# Substitutions in a minibinder against a GYD family protein

The target was a GYD family protein from Methanomicrobiales.

Target sequence: MMFIALAKFKKSLSKEVVEQNMKDIETDTEGEIKYHGIYWTLGRYDTVVMFEAPDEKAAMNMVLRRADRMEIEMLVAVPADESHPSGPV

Starting binder: SPTVFMLKALIDQIGIGVFYTESEKLVKSWKKEVEKYVKGRNFKVEIKKLPNGLYRLFAVELN

Predicted structure:
Amino acid sequence: MMFIALAKFKKSLSKEVVEQNMKDIETDTEGEIKYHGIYWTLGRYDTVVMFEAPDEKAAMNMVLRRADRMEIEMLVAVPADESHPSGPV
Amino acid sequence: SPTVFMLKALIDQIGIGVFYTESEKLVKSWKKEVEKYVKGRNFKVEIKKLPNGLYRLFAVELN
């Protein structure tokens, strides 16, 4: 299943916040989460990620693991065509 | 590059920049641009390949 997470850090952005986010992403990639896009964003959200997980439970566990540090709005996504969105290029 | 522009902004504001891509070519290009940008500053700039083929560019100001 494809998901989009719209996220905002609970603390002001800093080295420590970014380093913890790096560790969290690495932990996800060692499990059932496959990231397709990880973006820094301007506006209401700080970061937007696109990922695959086997089900909503796996996606929820990813959210719960970082809920003390981030506010996350989760979207279930279906591609409008059969290709995935391209990266920054 | 919008990615390199955002990396430079993060580096300048908080002393750390990180970006991810599935493209080894892109991440190597980003590393070269970032290294040029932080030349003479005390930064570590690294690429890491994560388990599912995602590449991470990481630049952090030391001390």

All structures and binding outcomes here were computed, not measured.

## Step 1: E22L/N52I

What E22L/N52I did to predicted binding was leave it about as it was. Leu22, in a binder loop, only grazed the target, like the glutamate before it. In another loop, Ile52 kept the asparagine's contact with target Lys34 but lost Thr29. The extra hydrophobic surface found little to cover, and the starting design remained the template.

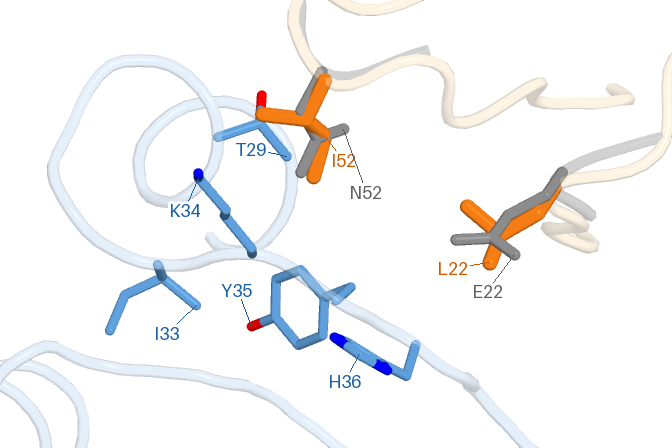
E22L/N52I near target Thr29, Lys34, Tyr35 and His36, with old side chains gray, new ones orange and target residues blue. Only one of the repeated predictions is pictured each time, with dashes for its possible hydrogen bonds; some don't hold up in repeat predictions, and the text doesn't count them.

## Step 2: F19V/F58V

F19V/F58V improved predicted affinity and became the template. On binder strand 1, Phe19 had rested against target Trp40, which valine hardly reached. On strand 3, Val58 still met target Met22. No contact was added to explain the gain, though one or both rings may have been too bulky.

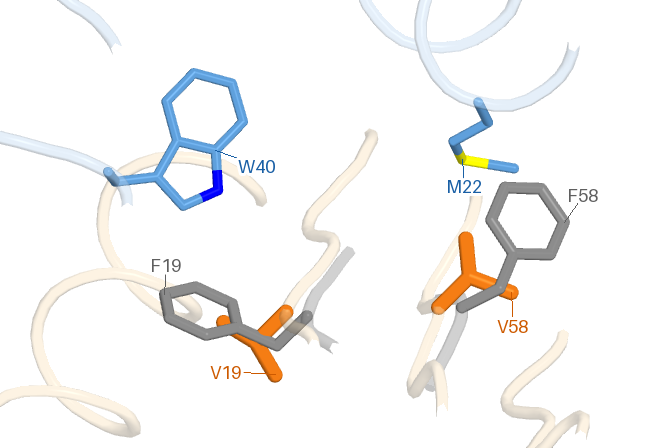
F19V/F58V with target Met22 and Trp40.

## Step 3: M6R/V60E

The modelled interface of M6R/V60E was far worse than the template's. In binder helix 1, Met6 had covered target Trp40 and Leu42; arginine hydrogen-bonded to the Trp40 backbone but gave up Leu42. Glu60, on strand 3, formed a salt bridge with target Lys15 while approaching the like-charged Glu19. Either new charge could have cost more than its bond repaid.

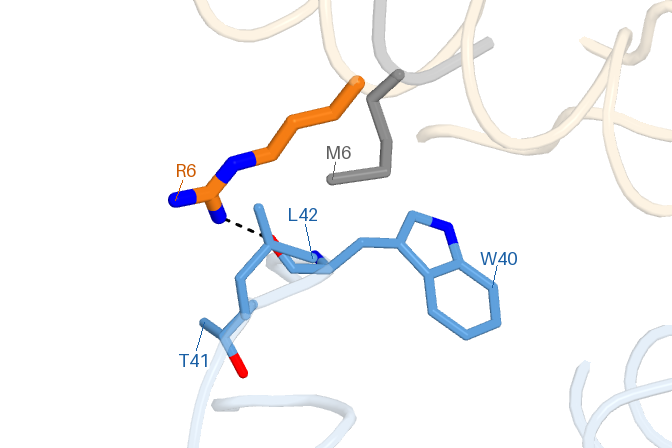
M6R beside target Trp40, Thr41 and Leu42.

## Step 4: V19A/E22I

Relative to the template, V19A/E22I was predicted to favor complex formation, and it was carried forward. Ala19 made no lasting contact, and Ile22 only brushed target Tyr35 and His36. Elsewhere, binder Leu50 gained target Glu26 and Thr29, and Pro51 gained Glu30, while Leu54 left Ile38. The benefit may have come from how the whole binder sat.

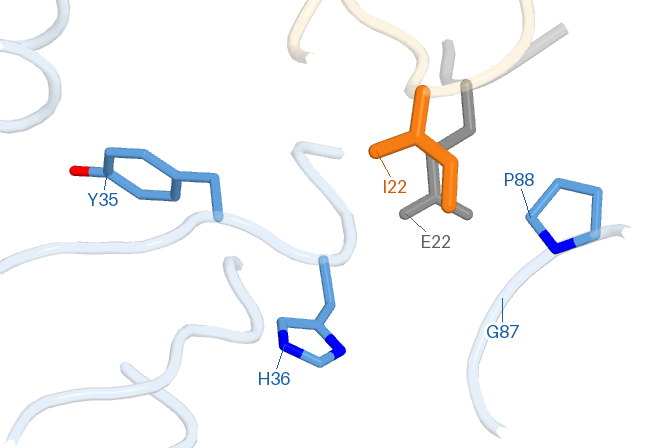
E22I near target Tyr35 and His36.

## Step 5: Y20A/P51K

Y20A/P51K was expected to bind far worse than the template. Tyr20, on binder strand 1, had lain against target Ile25 and Ile38, whereas alanine scarcely reached Ile38. On strand 2, Lys51 kept the proline's contact with target Glu30 but not Thr29. Uncovering two isoleucines seemed the likelier cause, although the substitutions were not separated.

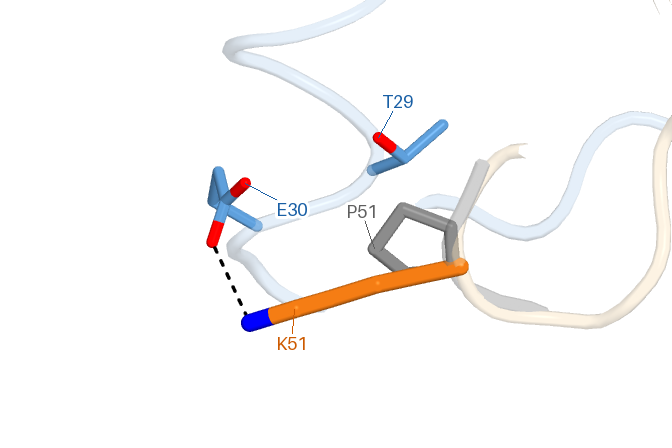
P51K beside target Thr29 and Glu30.

## Step 6: V18N

What V18N did to predicted binding was weaken it greatly. Binder Val18, on strand 1, had nestled against the target's own Val18 and Met22 and made a backbone hydrogen bond to Trp40. The asparagine variant could not be placed reliably on the target. Presumably a polar amide was poorly suited to this hydrophobic spot.

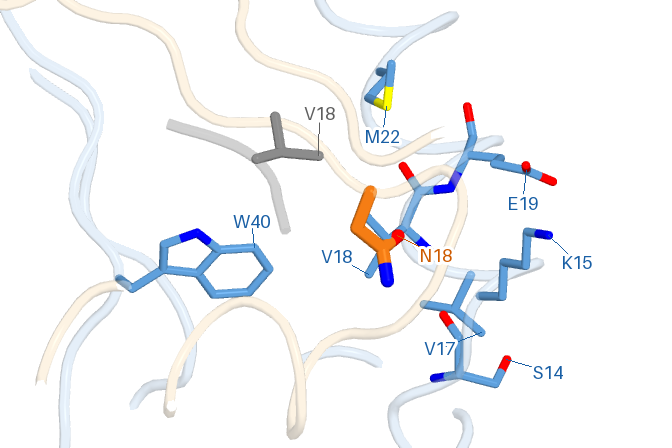
V18N laid onto the template's pose, among target Val18, Met22 and Trp40.

## Step 7: I22P

I22P weakened predicted affinity. The binder loop lost its light touch on target Tyr35 and His36. Binder Leu50 and Pro51 also lost the contacts gained in step 4, although Leu54 regained target Ile38. Proline restricts the backbone and may have shifted how this particular template sat.

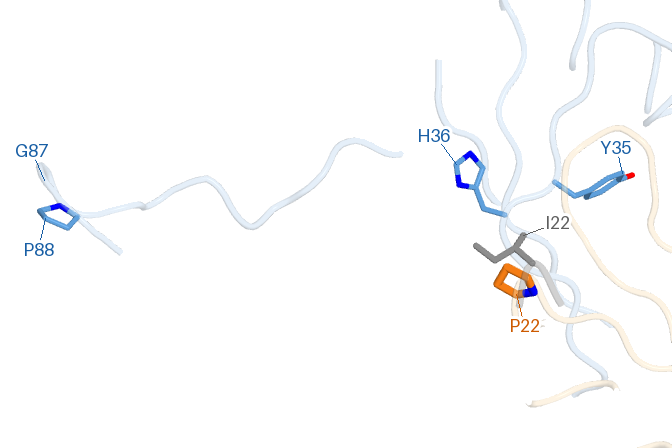
I22P near target Tyr35 and His36.

## Step 8: I14V/P51K

The computed interface of I14V/P51K was about equal to that of the template, which stayed. Val14, in binder helix 1, reached target Leu13 and Ser14 just as isoleucine had. Lys51 again let go of target Thr29, here without evident cost, which pointed to Y20A as the main problem in step 5.

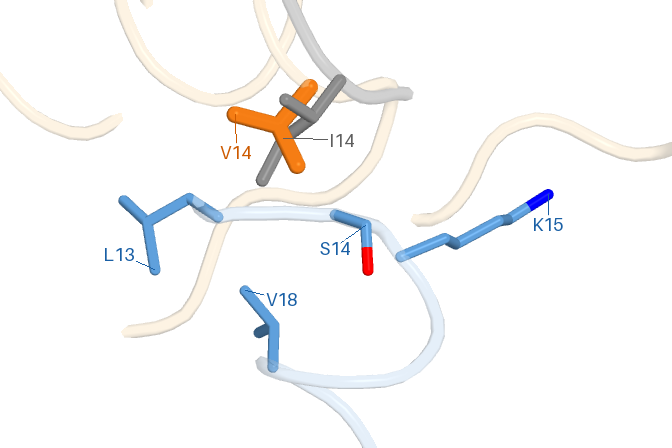
I14V beside target Leu13 and Ser14.

## Step 9: N52K

In the predictions, N52K seemed to favor complex formation, and it joined the template. Binder Asn52 had hydrogen-bonded to the backbone of target Thr29 and Ile33 and leaned on Lys34. Lysine bonded to the backbone of Thr29 and Gly31 and lay against both Ile33 and Lys34. Its length probably let the amine reach backbone carbonyls while the hydrocarbon stem supplied packing.

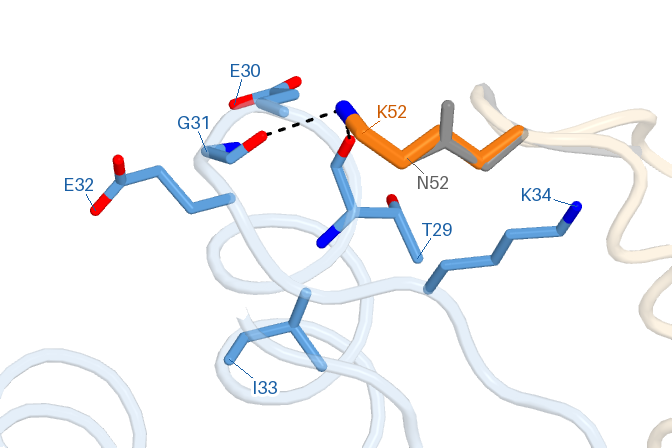
N52K with target Thr29, Gly31, Ile33 and Lys34.

## Step 10: I22P/V27I

I22P/V27I was predicted to bind about like the template and was not kept. Pro22 loosened the contact with target His36, and position 27, in binder helix 2, had no stable target contact with either side chain. Why proline was tolerated here, unlike in step 7, was unclear; binder Lys52, which now also touched target Glu32, may have steadied the complex.

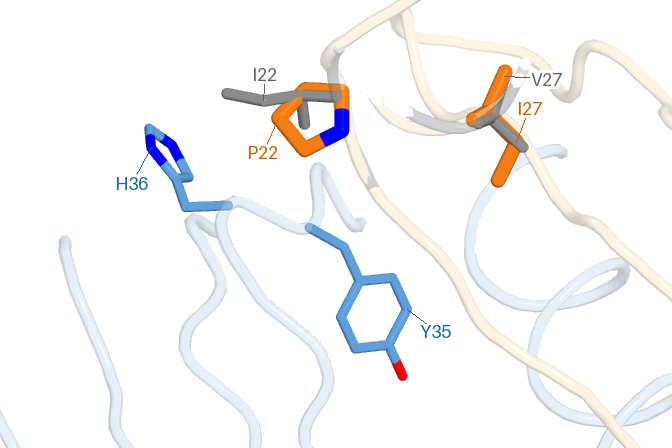
I22P/V27I with target Tyr35 and His36.

## Step 11: I16Y

The effect of I16Y on predicted binding was to weaken it. On binder strand 1, tyrosine kept the isoleucine's contacts with target Lys15, Val18 and Glu19 and added Met22. However, binder Glu61 lost its backbone hydrogen bond to target Lys15, and Leu50 slipped off target Thr29. The larger ring may have nudged the binder out of position.

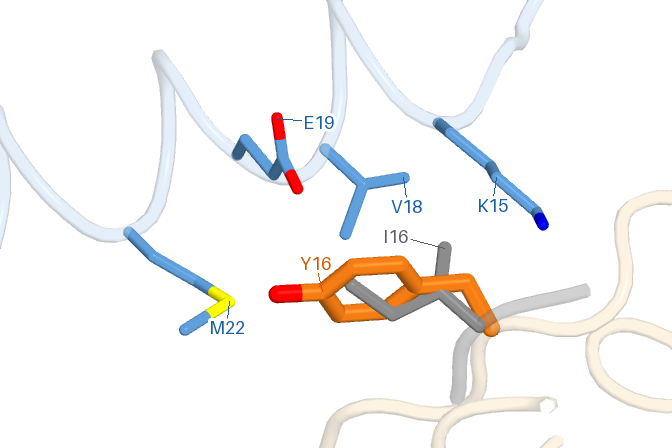
I16Y against target Lys15, Val18, Glu19 and Met22.

## Step 12: L54V/V58F

L54V/V58F sharply reduced predicted affinity. Both positions lay on binder strand 3. Leu54 had pressed against target Tyr35, which the shorter valine only skimmed, while Phe58 met target Met22 as valine had. Lost reach at 54 and restored bulk at 58 were both plausible causes, the latter in keeping with step 2.

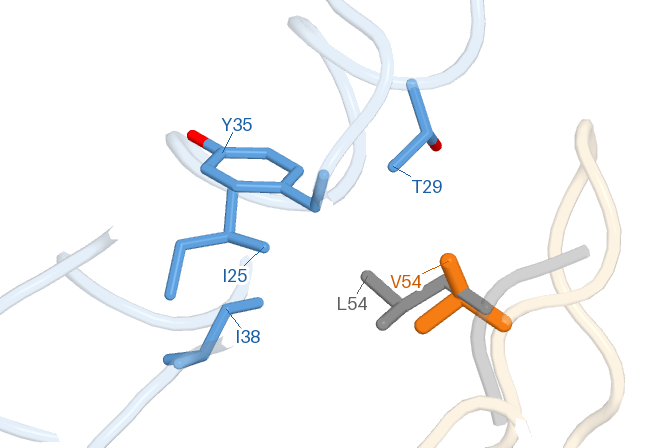
L54V near target Tyr35 and Ile38.

## Step 13: L10A

The modelled interface of L10A was roughly as good as the template's, and the template was retained. Alanine in binder helix 1 gave up the leucine's contact with target Trp40. Binder Met6 also lost Trp40, and Ile14 lost target Leu13. These particular helix contacts apparently contributed little.

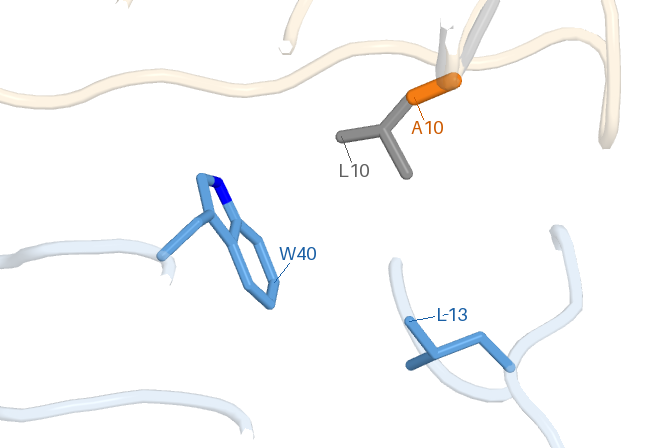
L10A with target Leu13 and Trp40.

## Step 14: I14T/K52I

Relative to the template, I14T/K52I was predicted to strongly disfavor complex formation. Binder Ile52 kept only target Lys34, its side chain unable to hydrogen-bond to Thr29 and Gly31. Thr14 still met target Leu13 and Ser14, but binder Met6 and Val18 lost their packing against target Trp40. Losing the lysine probably mattered, given step 9, though a polar group at 14 may have added to the damage.

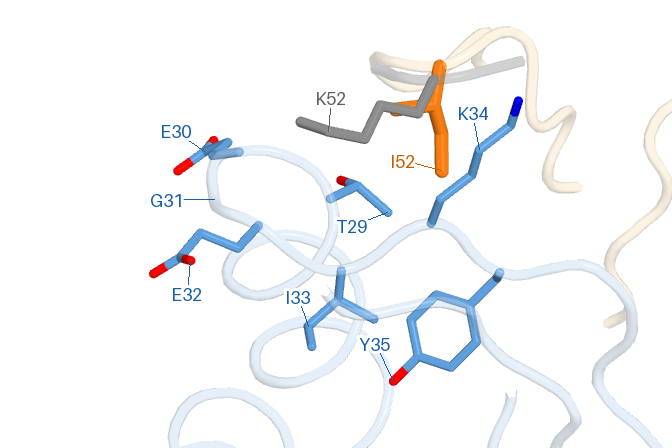
K52I beside target Thr29, Gly31, Ile33 and Lys34.

## Step 15: I14M/V18A

I14M/V18A was expected to bind far worse than the template, and no trustworthy arrangement of the complex emerged. Alanine was probably too small to replace binder Val18 against target Val18, Met22 and Trp40. That fitted the sensitivity seen in step 6, but swapping Ile14 for a flexible methionine beside target Leu13 and Ser14 could also have contributed.

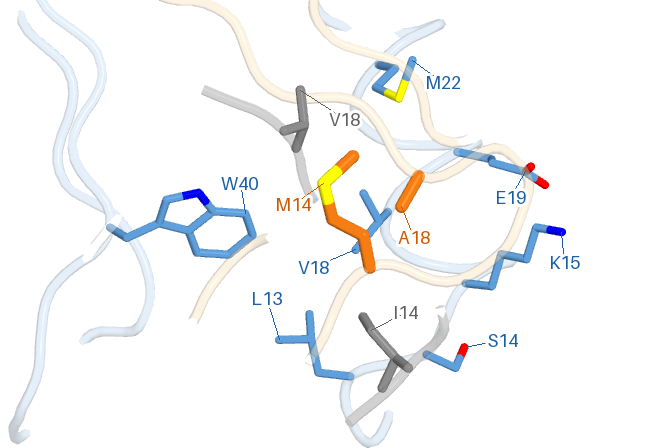
I14M/V18A laid onto the template's pose, with target Leu13, Val18, Met22 and Trp40.

## Step 16: A19T

A19T did essentially nothing to predicted binding, so Ala19 stayed. Neither side chain at this strand 1 position engaged the target consistently, which was probably why the added hydroxyl and methyl went unnoticed.

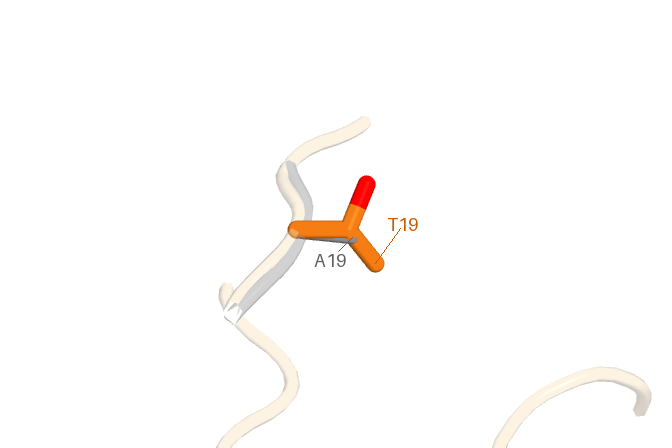
A19T, with no target residue near enough to draw.

## Step 17: I22K/P51K

I22K/P51K left predicted affinity about where it was and was set aside. Binder Lys22 traded packing against target His36 for a hydrogen bond to the Tyr35 backbone, but came close to the positive charge of Lys34. Those effects may have cancelled. Lys51 preserved the proline's contacts with target Thr29 and Glu30.

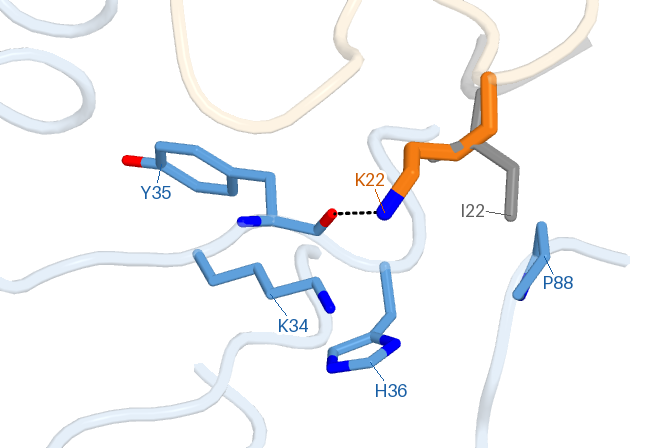
I22K near target Lys34, Tyr35 and His36.

## Step 18: I22V/R56M

The computed interface of I22V/R56M was on a par with the template's and did not displace it. Binder Val22 still touched target His36. On strand 3, Met56 kept the arginine's contact with target Met22 but lost the salt bridge to Glu26. That bridge seemed dispensable, perhaps because binder Lys48 also paired with Glu26.

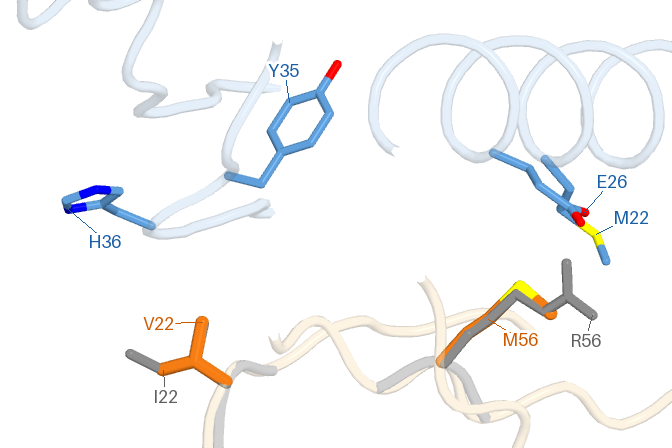
I22V/R56M with target Met22, Glu26 and His36.

## The best design and what the target wants

The best design was the template from step 9. It carried F19A/E22I/N52K/F58V and was predicted to bind far better than the start, with a confidently modelled interface.

Final sequence: SPTVFMLKALIDQIGIGVAYTISEKLVKSWKKEVEKYVKGRNFKVEIKKLPKGLYRLVAVELN

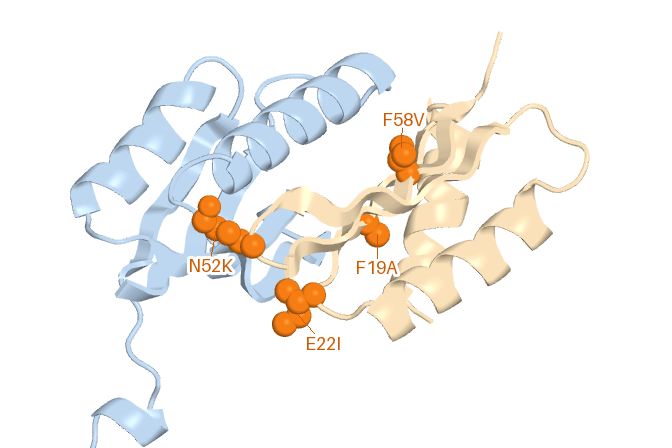
The final complex, with the target pale blue, the binder pale orange and the F19A/E22I/N52K/F58V side chains as orange spheres.

The predictions favored a hydrophobic binder strand 1: Val18 against target Val18, Met22 and Trp40, with a backbone hydrogen bond to Trp40, flanked by Ile16 on the target helix and Tyr20 over target Ile25 and Ile38. They also favored lysine at binder position 52, bonding to the backbone of target Thr29 and Gly31. Binder Met6 on target Leu42, Leu54 on Tyr35 and a compact Val58 on Met22 looked worth keeping, although their support, like that for Tyr20, came from paired substitutions.

Small residues suited binder position 19, and positions 10, 51 and 56 tolerated the replacements tried in at least one variant. Position 22 accepted several side chains, with proline a risk. The predictions argued most directly against a polar side chain at 18 and a large ring at 16. Paired substitutions further cautioned against shrinking 18, 20 or 54, adding bulk at 58, and introducing charges at 6 and 60 together.